Scientist: The target is glutaredoxin from Oleidesulfovibrio alaskensis: MGTQALPCACIVICSGRCYVAGDINPLRKGSTMAENSDVRLYALSTCIHCRKCKEFLEEHSVPFECVYVDMLSGDERSETISFIKKHNPKLSFPTLVIDNGGTVIVGFHKDQIEEALDL

The starting nanobody, numbered sequentially along its chain, is: QVQLQESGGGLVQAGGSLRLSCAASGSTDGLDEEGWYRQAPGKLRELVAAIDSDGRIYYADSVKGRFTISRDNAKNTVYLQMNSLKAEDTAVYYCNAERISHSRIEEYWGQGTQVTVSS

Predicted starting complex, target first:
């Protein structure tokens, strides 16, 4: 049985979506590809690898939106599944979508995330 | 490993009623979402109604007040009662079910049943 808690310190946009700000240290300077990219993590609330992926992004101060697909309903759920299937027909999680599909990483792969976001 | 079989489609006059049934067989334990989609000629498949494992129900705006989804857990069957049918409801209706596993959403689809509403 999985947990229903949202596992992050995030700004909840609506049920099943949250935005995680990347840099919470106001003294940090610099610009990275991660800060300039549209990063969206598609996840399931009970998925261990999704949690690890989310934690990895947080540790690297990547700003991203986390979408828990199993917590969506109605048209939003249906449309989200359709979007994910365009990039990952297996509907497996995590699925990381960068720049609205310009880069897609299926599964939690640190090396691929580091390369895509110049971490 | 889940098979879905629709029945109850057919030809009906505008203002009439039909009841669609979707019988599920196979490994039906743990289905998380069940519902009905429809696809009219030349249009994209759209969600009509859904019911989740908690009994929460969704309807598309175009069918609210006219269509009712229900589930008989003992028979593993989901119903769509369609009242006050309009020509615009003419479509192939598909039964859909989803199961959430550790890291995937598994989708199951029926073969579809034609509903034709004549004026």

Colleague: Every structure and effect on binding here is computed by a structure prediction model, so each is presumably a fair guess, but none is a measurement.

Scientist: What does R56E do, in the binder's CDR2 loop?

Colleague: The modelled interaction gets much weaker. R56 has no stable contact with the target, yet with glutamate there the nanobody cannot be placed reliably. Reversing the charge in a loop that already holds D52 and D54 may be unfavorable, but the contacts don't explain the loss. The starting design remains our baseline.

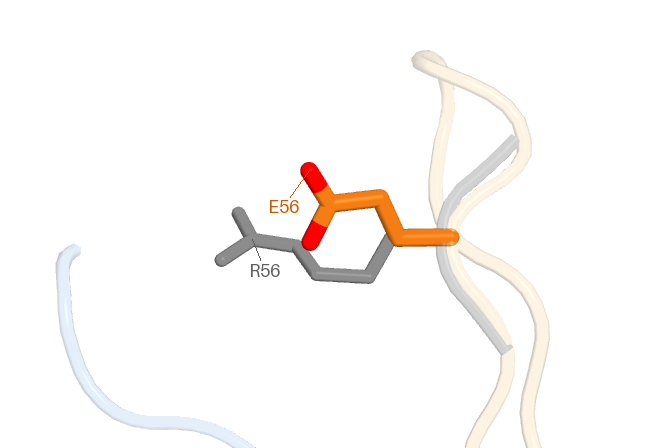
R56E overlaid on the earlier pose, with the old side chain gray and the new one orange; target residues, blue in close-ups, are too distant to appear. Dashes in these pictures mark polar contacts in a single prediction; the text follows the consensus of the predictions, so the two can differ.

Scientist: And G55T, one position earlier?

Colleague: That leaves the modelled interaction essentially unchanged. Neither glycine nor threonine keeps in touch with the target, and the loop seems to accept the branched side chain. We keep glycine.

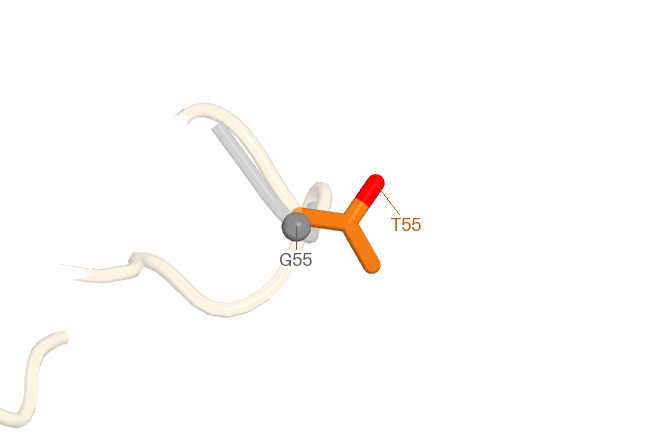
G55T, with no target residue near enough to draw.

Scientist: What about I105Q, in the binder's CDR3?

Colleague: It makes the modelled interaction far weaker. I105 nestles against the target's L44, V69, I81, L91 and F93, and its backbone hydrogen-bonds to that of L91. The mutant has no dependable binding pose, probably because this hydrophobic patch offers little to a buried polar amide. Isoleucine stays.

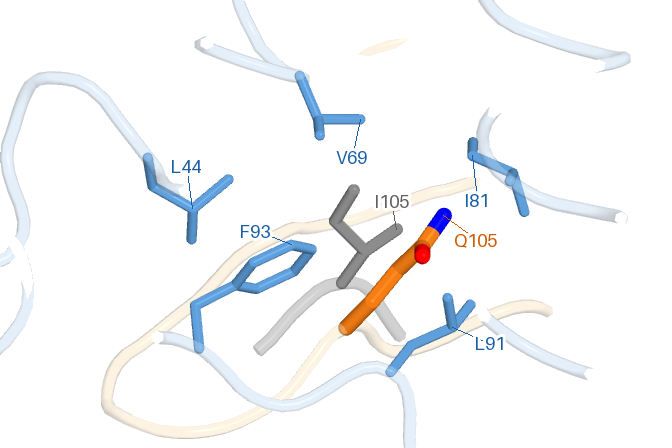
I105Q overlaid on the earlier pose, among target residues L44, V69, I81, L91 and F93.

Scientist: Back in CDR2, how does D54Y fare?

Colleague: The modelled interaction gets stronger. Neither aspartate nor tyrosine makes a lasting target contact here, so no direct interaction accounts for the gain. Removing a negative charge or altering the loop's preferred shape might contribute. D54Y is carried forward in the new baseline.

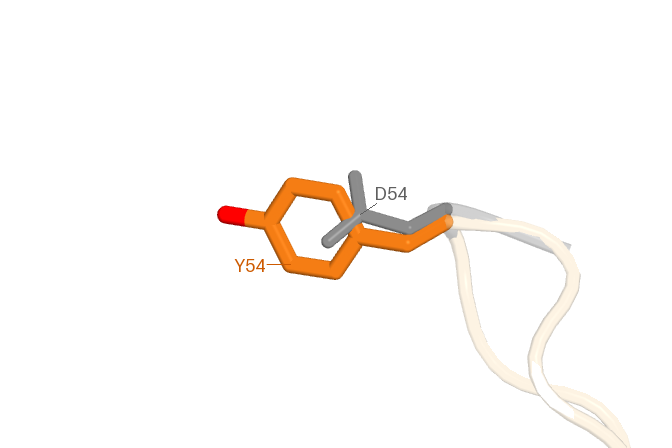
D54Y, with no target residue within drawing range.

Scientist: On that baseline, what happens with Y58H in the same loop?

Colleague: The predicted strength holds steady. The binder's Y58 lies against the target's G74 and D75 and hydrogen-bonds to D75, and histidine does all of this too. One flat ring with a hydrogen-bonding group can apparently stand in for another. With nothing gained, the baseline keeps tyrosine.

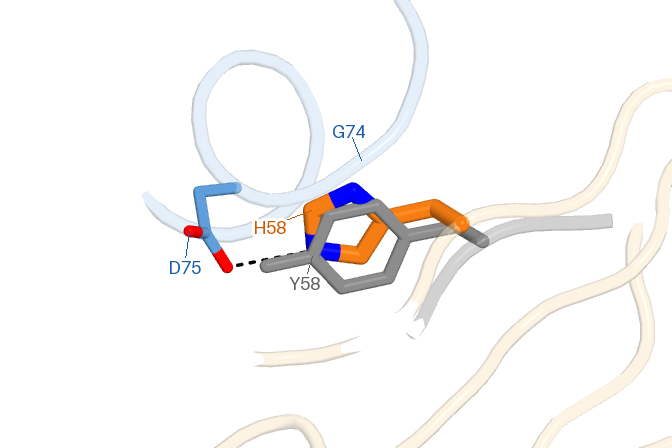
Y58H beside the target's G74 and D75.

Scientist: What does E98W do in CDR3?

Colleague: It weakens the modelled interaction. The binder's E98 forms a salt bridge with the target's R77, whereas tryptophan only rests against that arginine. Packing is also lost elsewhere: binder Y58 against target D75, binder I105 against target I81, and binder E107 against target K85. This suggests that the bulky ring disturbs the wider fit, and the substitution is dropped.

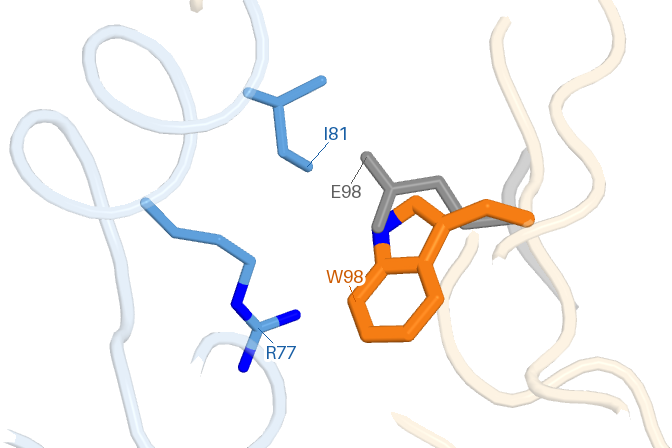
E98W with the target's R77 and I81.

Scientist: How about R104S, further along CDR3?

Colleague: There is no real change in the modelled interaction. Serine sits against the target's S92 just as arginine does, so this contact doesn't appear to need a long, positive side chain. The baseline stays as it is.

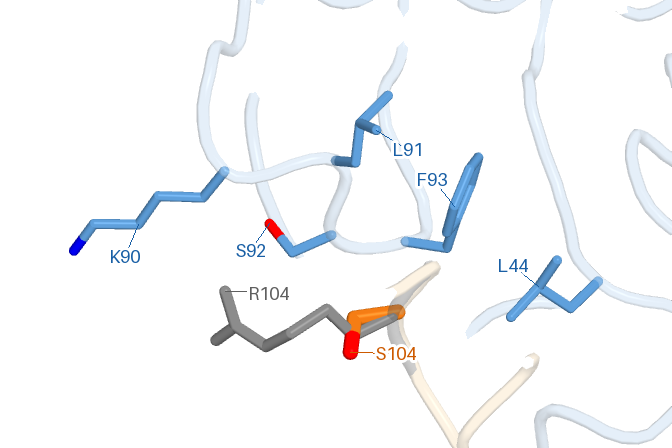
R104S near the target's L44 and K90 through F93.

Scientist: And an acid at that position, R104D?

Colleague: The modelled interaction becomes weaker. The contact with the target's S92 survives, so packing doesn't explain it. Since serine is tolerated, the added negative charge is a likelier cause than the missing positive one, perhaps because aspartate is costly to shield from water. We retain R104.

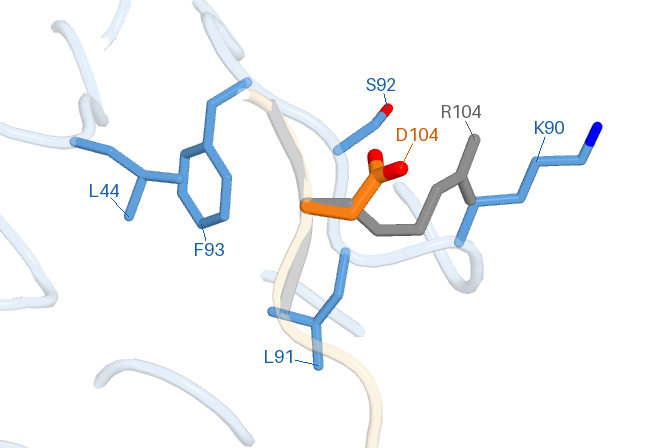
R104D near the target's L44 and K90 through F93.

Scientist: What does I105Q do now that the baseline carries D54Y?

Colleague: Once again the modelled interaction is much weaker. Isoleucine still fills the same hydrophobic patch in this baseline, and glutamine again leaves the complex without a trustworthy arrangement. The gain in CDR2 evidently cannot compensate, so the mutant is set aside.

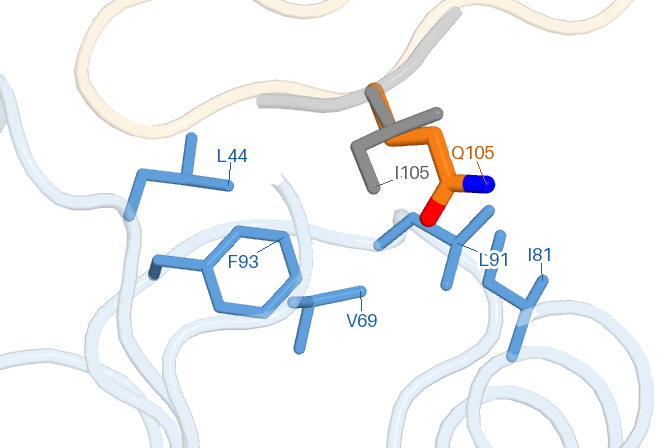
I105Q superimposed on the earlier pose, with the target's L44, V69, I81, L91 and F93.

Scientist: Returning to binder position 98, what comes of E98Y?

Colleague: The modelled interaction is about as strong as before. The salt bridge to the target's R77 gives way to packing against its I81, while the binder's E107 loses contact with target L91. The new packing may offset those losses. It also suggests that tryptophan's trouble goes beyond the missing salt bridge. E98 stays in the baseline.

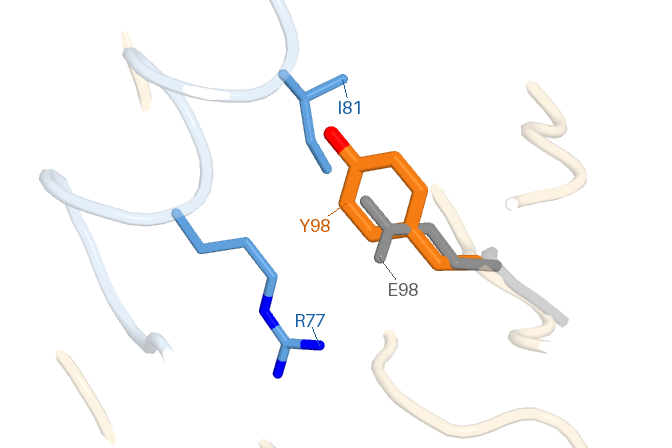
E98Y with the target's R77 and I81.

Scientist: What is the effect of Y58V in CDR2?

Colleague: A large weakening of the modelled interaction. Valine still touches the target's G74, but loses both the packing and the hydrogen bond with D75. Histidine keeps both and is tolerated, so reaching D75 seems to matter, and valine is short and has no polar group to offer. We keep Y58.

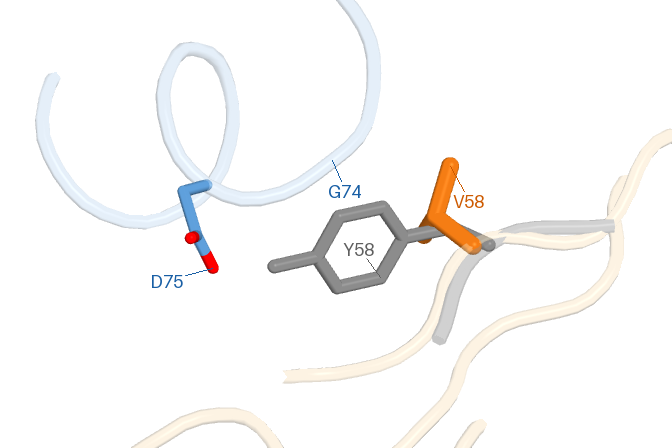
Y58V beside the target's G74 and D75.

Scientist: Over in CDR1, how does E33M do?

Colleague: The predicted strength hardly moves. The binder's E33 both leans on the target's R77 and forms a salt bridge with it, and methionine preserves only the packing. Arginine has a hydrocarbon stem as well as a charged tip, so a flexible nonpolar neighbor may serve equally well. The substitution isn't adopted.

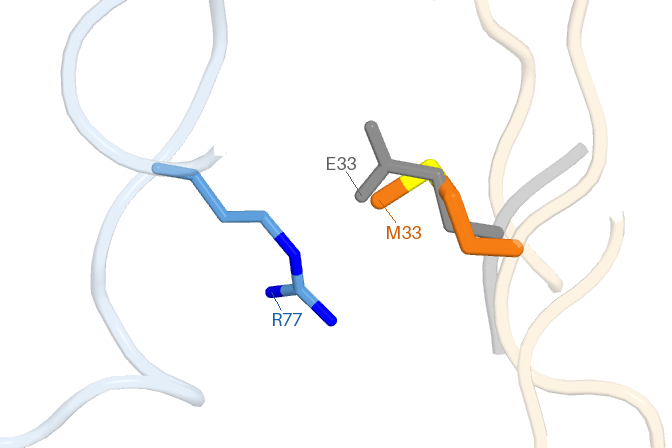
E33M next to the target's R77.

Scientist: What about R104K in CDR3?

Colleague: The modelled interaction stays level. Lysine retains the positive charge and the contact with the target's S92, as one might expect of a conservative substitution. The baseline is unchanged.

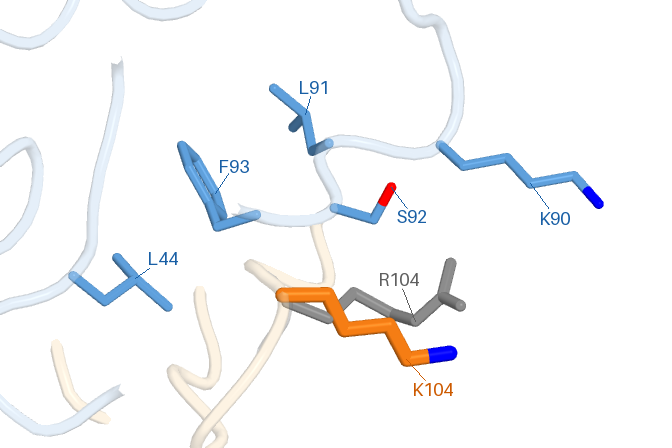
R104K with the target's L44 and K90 through F93.

Scientist: And I105P, next door?

Colleague: The modelled interaction weakens sharply, and no reliable pose emerges. Proline's compact ring is unlikely to cover the five hydrophobic target residues that isoleucine touches. It also constrains the backbone and lacks an amide hydrogen, which could disrupt the pairing with the target's L91. These possibilities can't be separated here, and I105 remains.

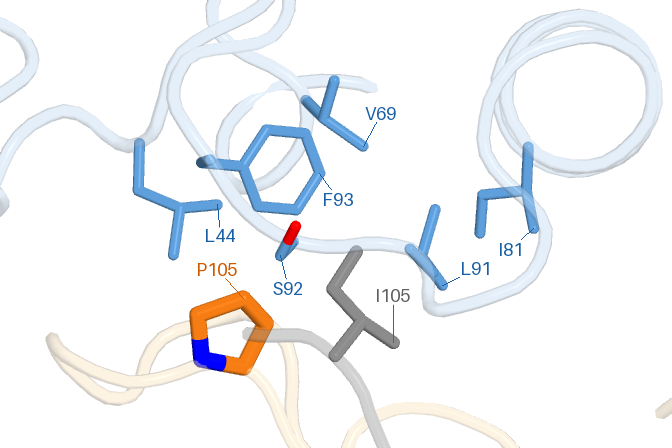
I105P overlaid on the earlier pose, with the target's L44, V69, I81, L91, S92 and F93.

Scientist: How does the R104M mutant compare with the baseline?

Colleague: Its modelled interaction is much the same, so it isn't carried forward. Methionine takes over arginine's contact with the target's S92. Small polar, positive and nonpolar side chains all seem acceptable here, with aspartate the exception among those tried.

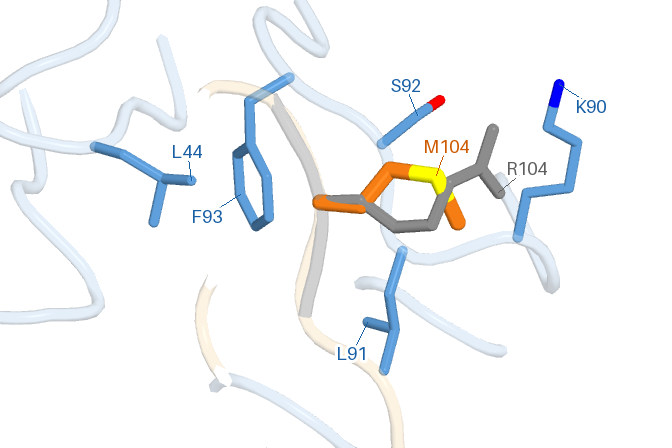
R104M with the target's L44 and K90 through F93.

Scientist: What happens with D52Y in CDR2?

Colleague: It strengthens the modelled interaction. The binder's D52 has no persistent target contact, but tyrosine lies against the target's S73 and R77 and hydrogen-bonds to the backbone of G74. The binder's E33 loses its salt bridge to R77, a cost the new contacts apparently outweigh. The longer aromatic side chain seems to span a gap that aspartate cannot. The baseline becomes D52Y+D54Y.

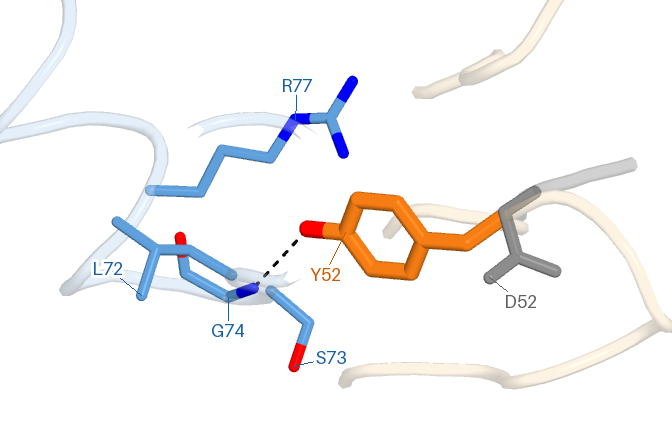
D52Y alongside the target's L72, S73, G74 and R77.

Scientist: What does S101G do in CDR3?

Colleague: It makes no appreciable difference to the modelled interaction. Serine only grazes the target's L44 and T46, and so does glycine, which suggests that the hydroxyl contributes little. The baseline keeps serine.

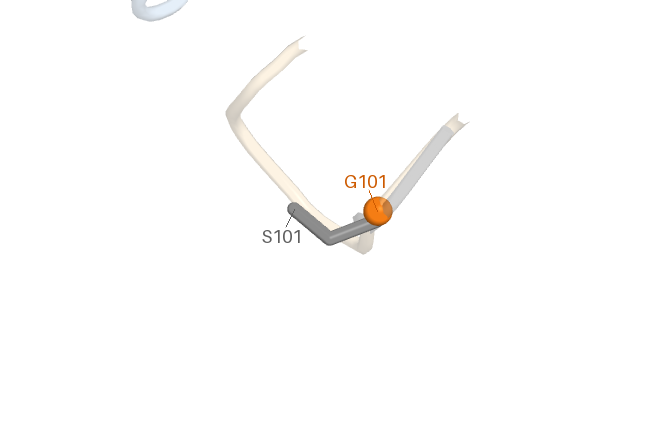
S101G, with no target residue close enough to be shown.

Scientist: And Y52T, back in CDR2?

Colleague: The modelled interaction comes out far weaker. Threonine gives up tyrosine's contacts with the target's S73, G74 and R77, presumably because it is too short to reach. The salt bridge from binder E33 to target R77 returns, but doesn't make up the difference. Tyrosine is retained.

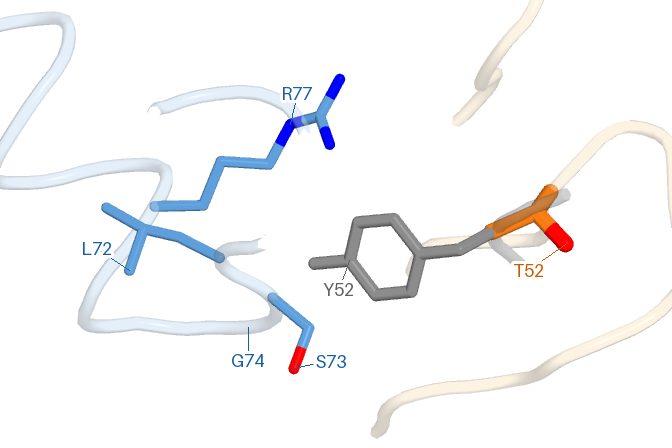
Y52T alongside the target's L72, S73, G74 and R77.

Scientist: Which design is best overall?

Colleague: D52Y+D54Y, with a confidently predicted interface and a modelled interaction far stronger than at the start. Its sequence is: QVQLQESGGGLVQAGGSLRLSCAASGSTDGLDEEGWYRQAPGKLRELVAAIYSYGRIYYADSVKGRFTISRDNAKNTVYLQMNSLKAEDTAVYYCNAERISHSRIEEYWGQGTQVTVSS

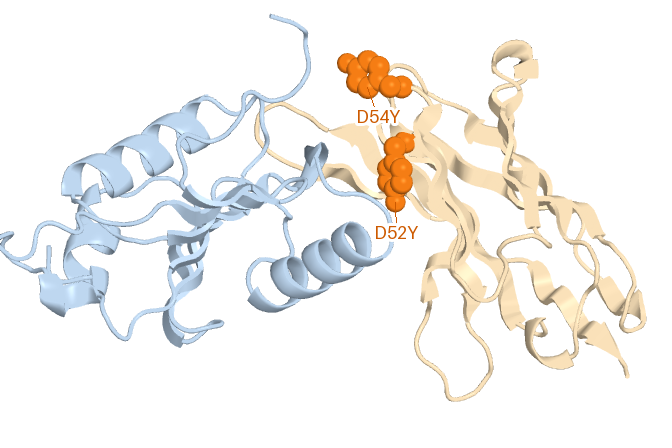
The final complex, with the target pale blue, the binder pale orange and the side chains changed by D52Y+D54Y as orange spheres.

Scientist: So what does this target want from a binder?

Colleague: The predictions favor a hydrophobic anchor, isoleucine at binder position 105, against the target's L44, V69, I81, L91 and F93. Around it, the backbones of binder S103 and I105 pair with target F93 and L91, binder I100 rests on target L44 and D70, and binder E107 forms a salt bridge with target K85.

They also favor hydrogen-bonding rings along the target's S73 to R77 stretch: tyrosine at binder position 52, and tyrosine or histidine at 58. From the binder's framework, Y37 and L47 meet target S78 and G74, respectively. Tyrosine at binder position 54 helps for reasons the contacts don't reveal. The target's R77 ends up bridged to binder D32 and E98, though the salt bridges tested, from positions 33 and 98, can each be traded for packing.

The predicted liabilities in the binder are glutamine or proline at 105, short side chains at 52 and 58, tryptophan at 98, and a negative charge at 56 or at the otherwise permissive 104.